Researcher: The target is a thioesterase from Paracoccus: MTNRPVPRQRRDYAAFEVIQTRWNDNDQYGHVYNVAYLELFDSAMNNWMLPRGMLRPDGGEPLAVVVENGCAYFRQIAYPDPVTIGLRLAQMGSSSLVLELGLFRADEDEESAQARFVLVCVDGESRRPVPFPEHQRQVLSSLRVDTAE

The starting minibinder is: SNYSEQDLRIRRQILQMANNPMEEIISNAESGELRDVKQLEKFYKRFEEIFERQKKKVEENPDDKEAKKKFEEQKELLKKLKEVIEKIKKEQ

Predicted structure:
Amino acid sequence: MTNRPVPRQRRDYAAFEVIQTRWNDNDQYGHVYNVAYLELFDSAMNNWMLPRGMLRPDGGEPLAVVVENGCAYFRQIAYPDPVTIGLRLAQMGSSSLVLELGLFRADEDEESAQARFVLVCVDGESRRPVPFPEHQRQVLSSLRVDTAE
Amino acid sequence: SNYSEQDLRIRRQILQMANNPMEEIISNAESGELRDVKQLEKFYKRFEEIFERQKKKVEENPDDKEAKKKFEEQKELLKKLKEVIEKIKKEQ
């Protein structure tokens, strides 16, 4: 079974965002349901990217849009668990990138869930793929883990 | 590297993210809005698990006064939540 994901550790990620779970994230059995996981991961990406000048069209800058995602779930989480989400840059092309995210209960060393997001840099008006601006590439490169940086 | 500084900030945030919902739950239980003992005990158990993990980490870095302060607040909140749960159990 060559493509089954395995849990990663905190050390496998370059940056972390802390996200507050909410009562409504729990399903009727008292655990976070699948759609809520995607919302938690998306919040972490936004929380990391927005202060760094990414994801917002300013009329002249391209934006990154999610074109594919997937999740694997290893252990259940629930409100009121605090959640940390690790981010890493897995691949970086001219106009595309792959982010891998790990969701941890509090500061546990092994992730409870992981996600993979494929993003494409697009022109805000035409929505056609364009290269990432150099400053965005520099910011994103800080999410590399397996380099001598 | 700034990773140890990031780790300390994350620890303080984790403590706060455990304390904030605990305060809200205690408030709702005291007001009578949350009276389900089974659910309250579930919450207590999860807070206790986080408390025990954070205790070890705070002890490993005793010079982090902010984390120590938030941890002592967490200890008092756990005690208060347990007292509120026991009071509700006696009333039912």

Modeller: All structures and outcomes here are computed predictions, with nothing measured in a lab.

Researcher: Does M17V/I25Y/I50F in the binder help or hurt?

Modeller: It is predicted to hurt badly. In the starting binder, M17 and I25 on helix 1 lie against the target's V18/Q20 and Y79 respectively, while I50 on helix 2 meets target P82. The candidate has no reliable placement, so contacts cannot say which mutation is responsible.

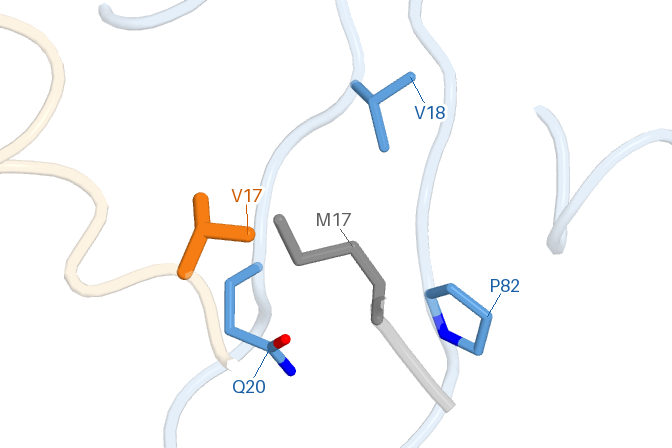
M17V overlaid on the starting pose, with the old side chain gray, the new one orange and target V18, Q20 and P82 blue. These views use one predicted model apiece and draw its polar contacts as dashes; some don't hold up in repeat predictions, and the text doesn't count them.

Researcher: Does M17V/N28K/K57R bind more tightly than the starting design?

Modeller: Yes, as modelled, and it becomes the current lead. V17 keeps methionine's contacts and adds target P82. K28 reaches target W23, where asparagine had no steady partner, and R57 retains the salt bridge to target D107. Binder N20 and E24 gain hydrogen bonds to target Q20 and Y79. No single mutation can take the credit.

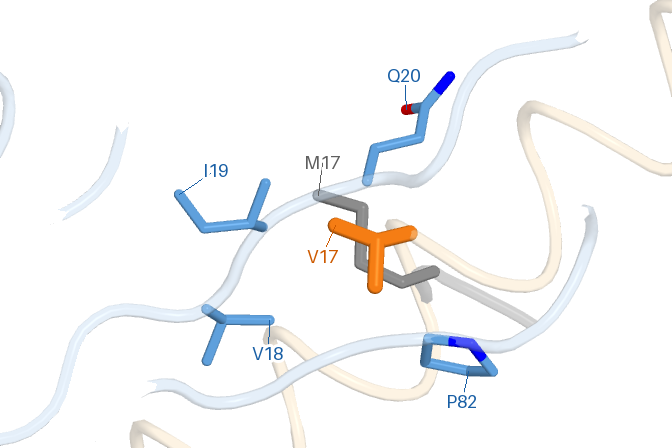
M17V beside target V18, Q20 and P82.

Researcher: How does binding shift, if at all, with A18G/L34F/R46H?

Modeller: Predicted binding drops sharply. In the current lead, A18 grazes target P82, loop residue L34 touches target W23, and R46 forms a salt bridge with target D81. The candidate's pose is uncertain, but a shorter, mostly neutral histidine could lose that bridge, and glycine could loosen helix 1.

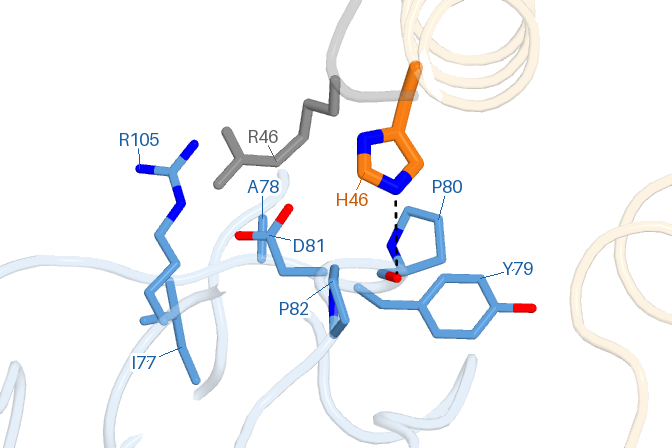
R46H near target P80, D81 and R105.

Researcher: Is I10V/R46N/E49L a help or a hindrance?

Modeller: A large predicted hindrance, with no dependable pose. Binder I10 normally covers target F16 and V18, while R46 and E49 pair with target D81 and R105. Removing both charges plausibly matters, though the smaller valine may contribute.

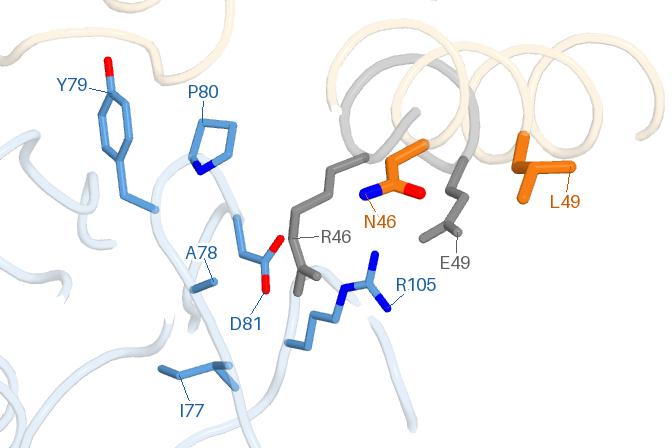
R46N and E49L overlaid on the earlier pose, near target D81 and R105.

Researcher: Does Q39Y/F43Y/R46Q tighten binding over the current lead?

Modeller: No, computed binding is far weaker. Binder Q39 only brushes target W23, but F43 nestles against target W23, Y79 and P80. An added hydroxyl might fit poorly there, and glutamine lacks R46's charge. Without a trustworthy pose, both explanations are guesses.

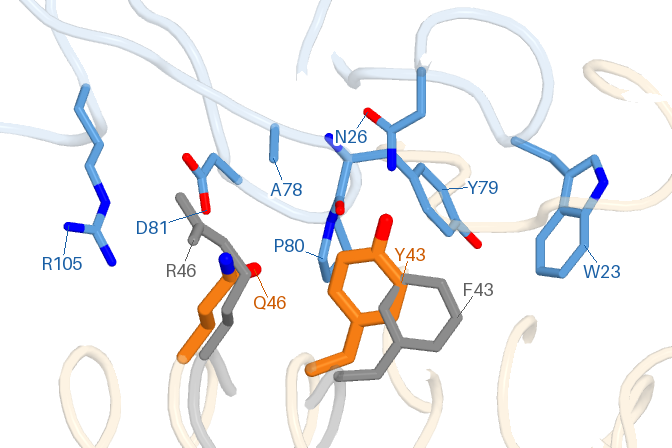
R46Q and F43Y overlaid on the earlier pose, with target W23, Y79, P80 and D81.

Researcher: Which way does F43E/K70L move binding?

Modeller: Downward, in the prediction. E43 only skims the three target rings that phenylalanine rested on, and binder K28 loses target W23. Binder position 70, on helix 3, has no steady target contact before or after, so the likelier cause is putting a charge on a largely nonpolar patch.

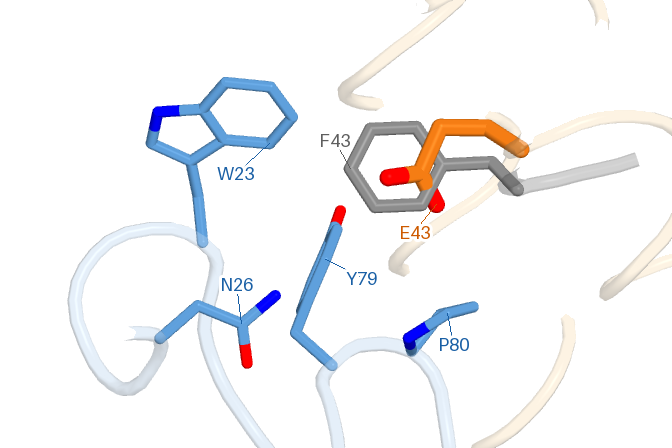
F43E facing target W23, Y79 and P80.

Researcher: Does F43G/F47L/E49R help or hurt?

Modeller: It is expected to hurt greatly, and its placement is unresolved. Glycine removes the F43 ring, leucine replaces another ring lying against target P80, and arginine puts a positive charge where E49 paired with target R105. This candidate cannot separate those effects.

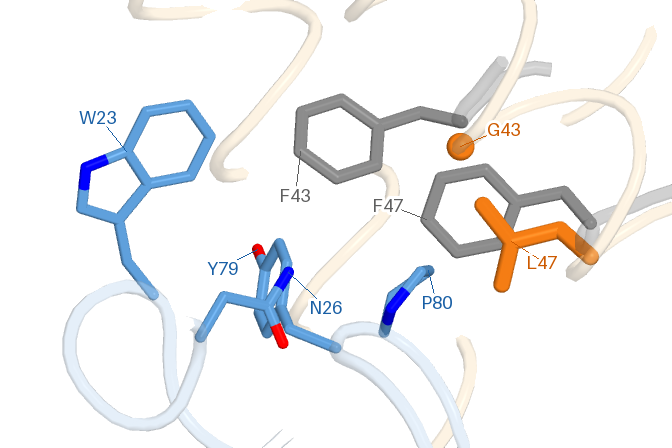
F43G and F47L near target W23, Y79 and P80.

Researcher: Is Q13E/F47L a tighter binder than the current lead?

Modeller: Yes, far tighter by prediction, and both mutations carry forward. Binder residue 13 still touches target V18, and 47 still touches target P80, so the contacts don't explain the gain. Leucine is evidently acceptable at 47, which points to F43G or E49R in the previous candidate.

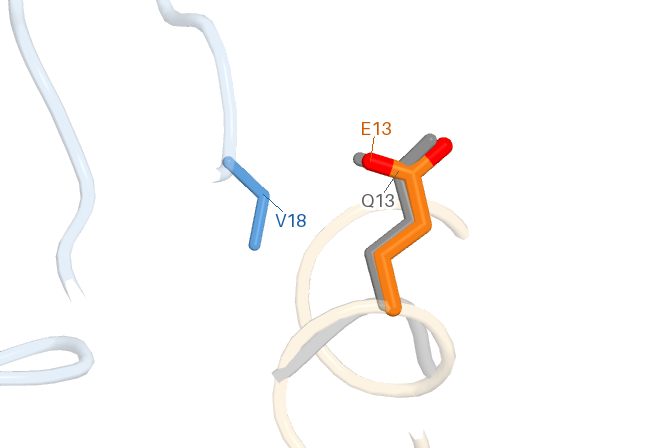
Q13E beside target V18.

Researcher: Does reverting with R57K shift binding?

Modeller: It shifts modelled binding downward. Both side chains form a salt bridge with target D107, but with lysine, binder N20 loses its hydrogen bond to target Q20. Arginine's broader charged group may hold the target loop in a better geometry.

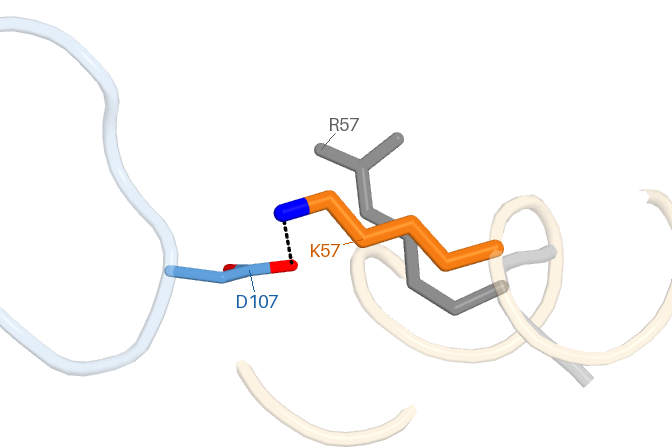
R57K beside target D107.

Researcher: Does I14V help or hurt?

Modeller: It hurts predicted binding. From helix 1, I14 spans target V18, P82, T84, A106 and D107. Valine, one carbon smaller, loses T84 and D107, and a hydrogen bond gained between binder Q54 and target D107 apparently doesn't compensate.

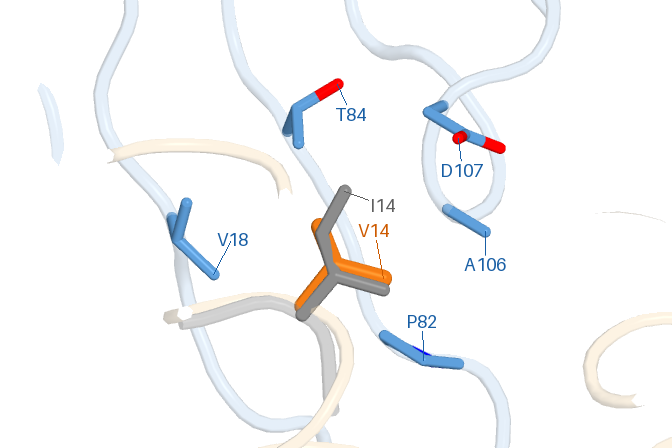
I14V among target V18, P82, T84, A106 and D107.

Researcher: Does E13G/I50V bind more tightly?

Modeller: No, it is predicted to be much weaker, with no settled pose. Binder E13 and I50 rest on target V18 and P82 respectively. Trimming both probably removes useful surface, and glycine may also destabilize the helix.

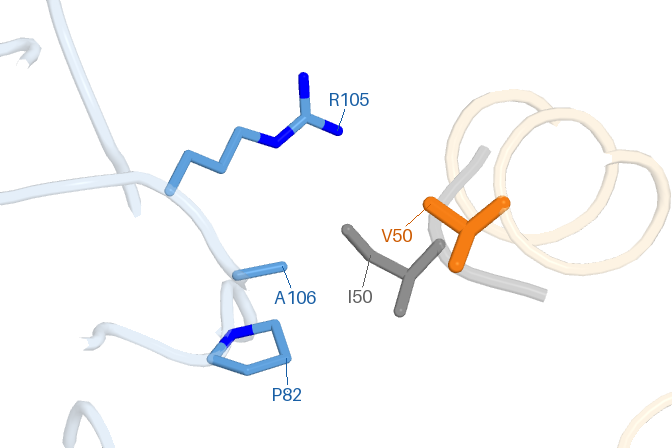
I50V overlaid on the earlier pose, near target P82, R105 and A106.

Researcher: How does binding respond to K28W?

Modeller: It falls steeply in the prediction. Binder K28 lies along target W23, whereas this candidate cannot be placed reliably. A rigid, bulky indole may not fit where a flexible lysine does.

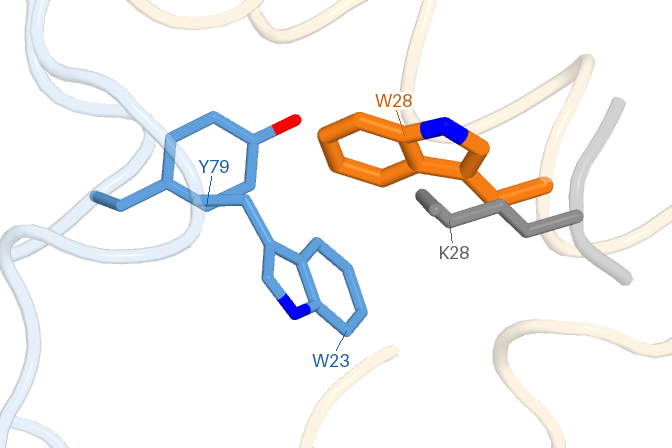
K28W overlaid on the earlier pose, beside target W23 and Y79.

Researcher: Is V17P helpful or harmful?

Modeller: Very harmful, as computed, leaving no credible pose. V17 sits against target V18, Q20 and P82. Proline lacks a backbone hydrogen bond donor and could distort helix 1 just where it meets the target.

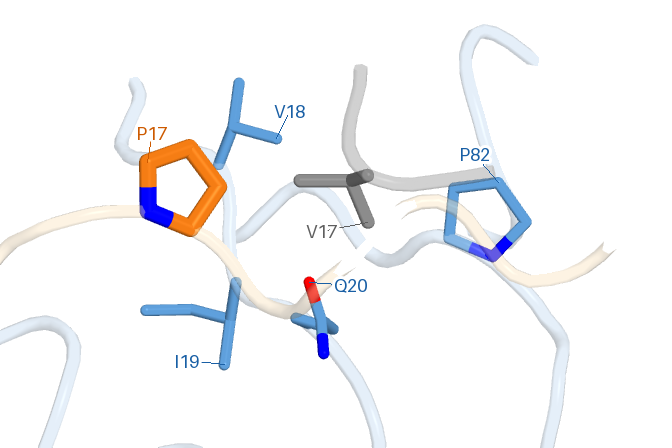
V17P overlaid on the earlier pose, with target V18, Q20 and P82.

Researcher: Does I14V/R46M hold the target more tightly?

Modeller: No, predicted binding is far weaker and the pose unclear. I14V alone cost less, which implicates R46M. Arginine touches target A78 and P80 and pairs with D81; methionine could supply similar nonpolar contact but no salt bridge.

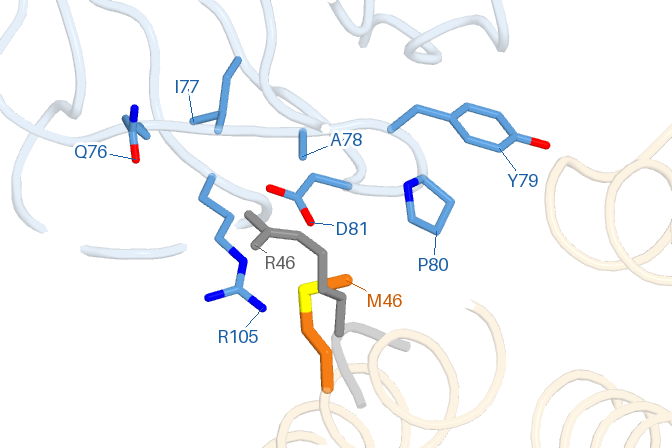
R46M overlaid on the earlier pose, near target A78, P80 and D81.

Researcher: What shift, if any, comes with E13I/I14M/K42Y?

Modeller: A large downward one in the model. I13 keeps target V18, but M14 loses target V18 and D107. Y42 trades lysine's hydrogen bond to the target's Y29 backbone for one to G30, and leans on G30 and A78. Binder N20 also loses its hydrogen bond to target Q20, and binder R53 nears the like-charged target R105. Methionine may fit worse than branched isoleucine at 14, but that isn't isolated.

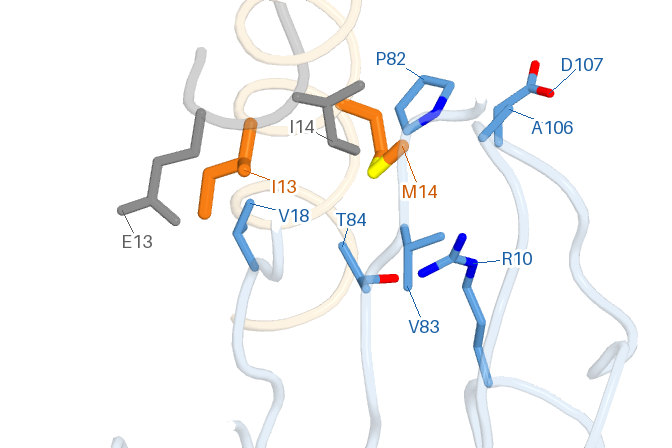
I14M and E13I near target V18, P82, T84 and A106.

Researcher: Does P21A help or hurt?

Modeller: It is predicted to help, and joins the current lead. Proline pressed against target Q20, Y79 and P80, which alanine hardly reaches, so added contact isn't the explanation. Alanine may instead let helix 1 take a more regular shape.

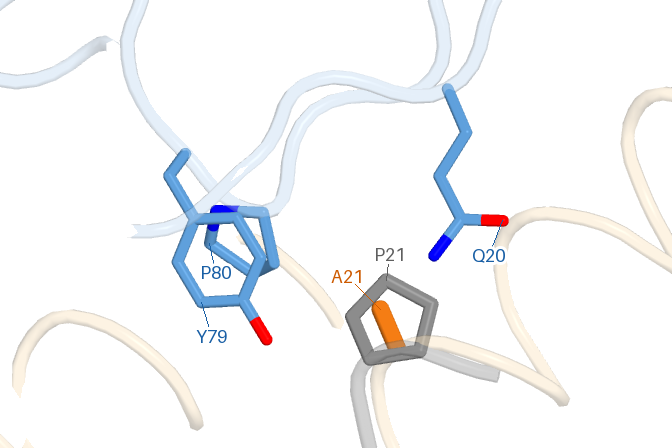
P21A facing target Q20, Y79 and P80.

Researcher: Does R57N bind more tightly than that?

Modeller: No, expected binding is essentially unchanged, so R57 stays. Asparagine replaces the salt bridge to target D107 with a hydrogen bond, while binder R11 gains a bridge to D107, perhaps compensating. Since lysine did worse than arginine, charge alone doesn't explain this position.

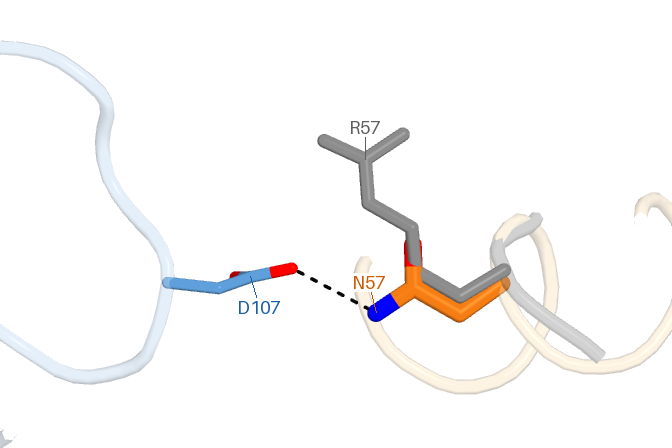
R57N beside target D107.

Researcher: How does E13M/V17L/R46I shift binding?

Modeller: Strongly downward, by prediction. M13 and L17 keep their predecessors' target partners. I46 touches target P80 and D81 but cannot form the salt bridge, and binder R53 loses its hydrogen bond to the target's D107 backbone, although binder R11 gains a bridge to that residue. The missing charge at 46 is a plausible cause, but three residues change together.

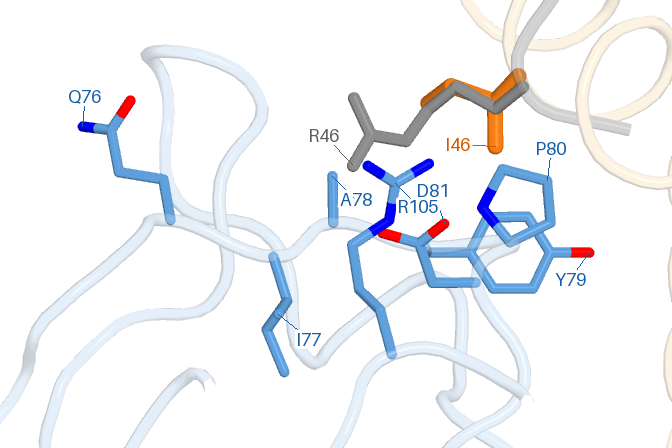
R46I near target A78, P80 and D81.

Researcher: Which design is best overall?

Modeller: The one carrying Q13E/M17V/P21A/N28K/F47L/K57R, predicted to bind far better than the start, with a confidently modelled interface: SNYSEQDLRIRREILQVANNAMEEIISKAESGELRDVKQLEKFYKRLEEIFERQKKRVEENPDDKEAKKKFEEQKELLKKLKEVIEKIKKEQ

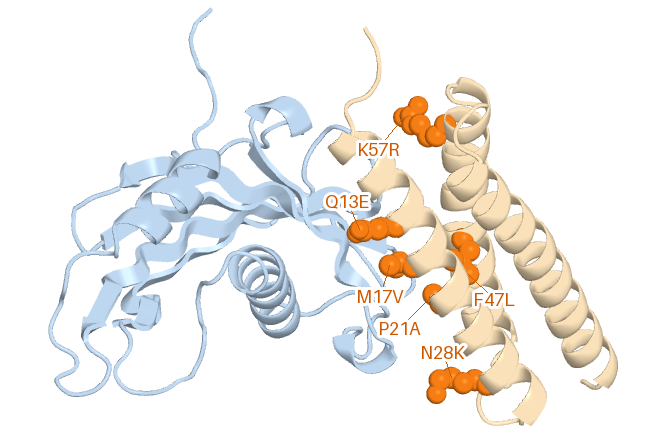
The final complex, with the target pale blue, the binder pale orange and side chains that differ from the start as orange spheres.

Researcher: What does this target want from a binder?

Modeller: The predictions favor closely fitted nonpolar side chains bordered by salt bridges. On binder helix 1, I10, I14 and V17 cover the target surface around F16, V18 and P82, with isoleucine preferred to valine at 14 and alanine to proline at 21. Binder I25, K28, L34 and the aromatic F43 cover the target's W23, Y79 and P80 patch, and L47 and I50 continue along target P80 and P82. Binder E13 and L47 are favored as a pair.

For charge, the predictions favor binder R46 against target D81, E49 against target R105, and R53 and R57 against target D107, though asparagine also serves at 57. They disfavor proline at 17, tryptophan at 28 and, less certainly, glycine in the contacting helices. Every candidate that replaces F43 or R46 also fares worse, always alongside other mutations, so the safer choice is to keep that ring and that charge.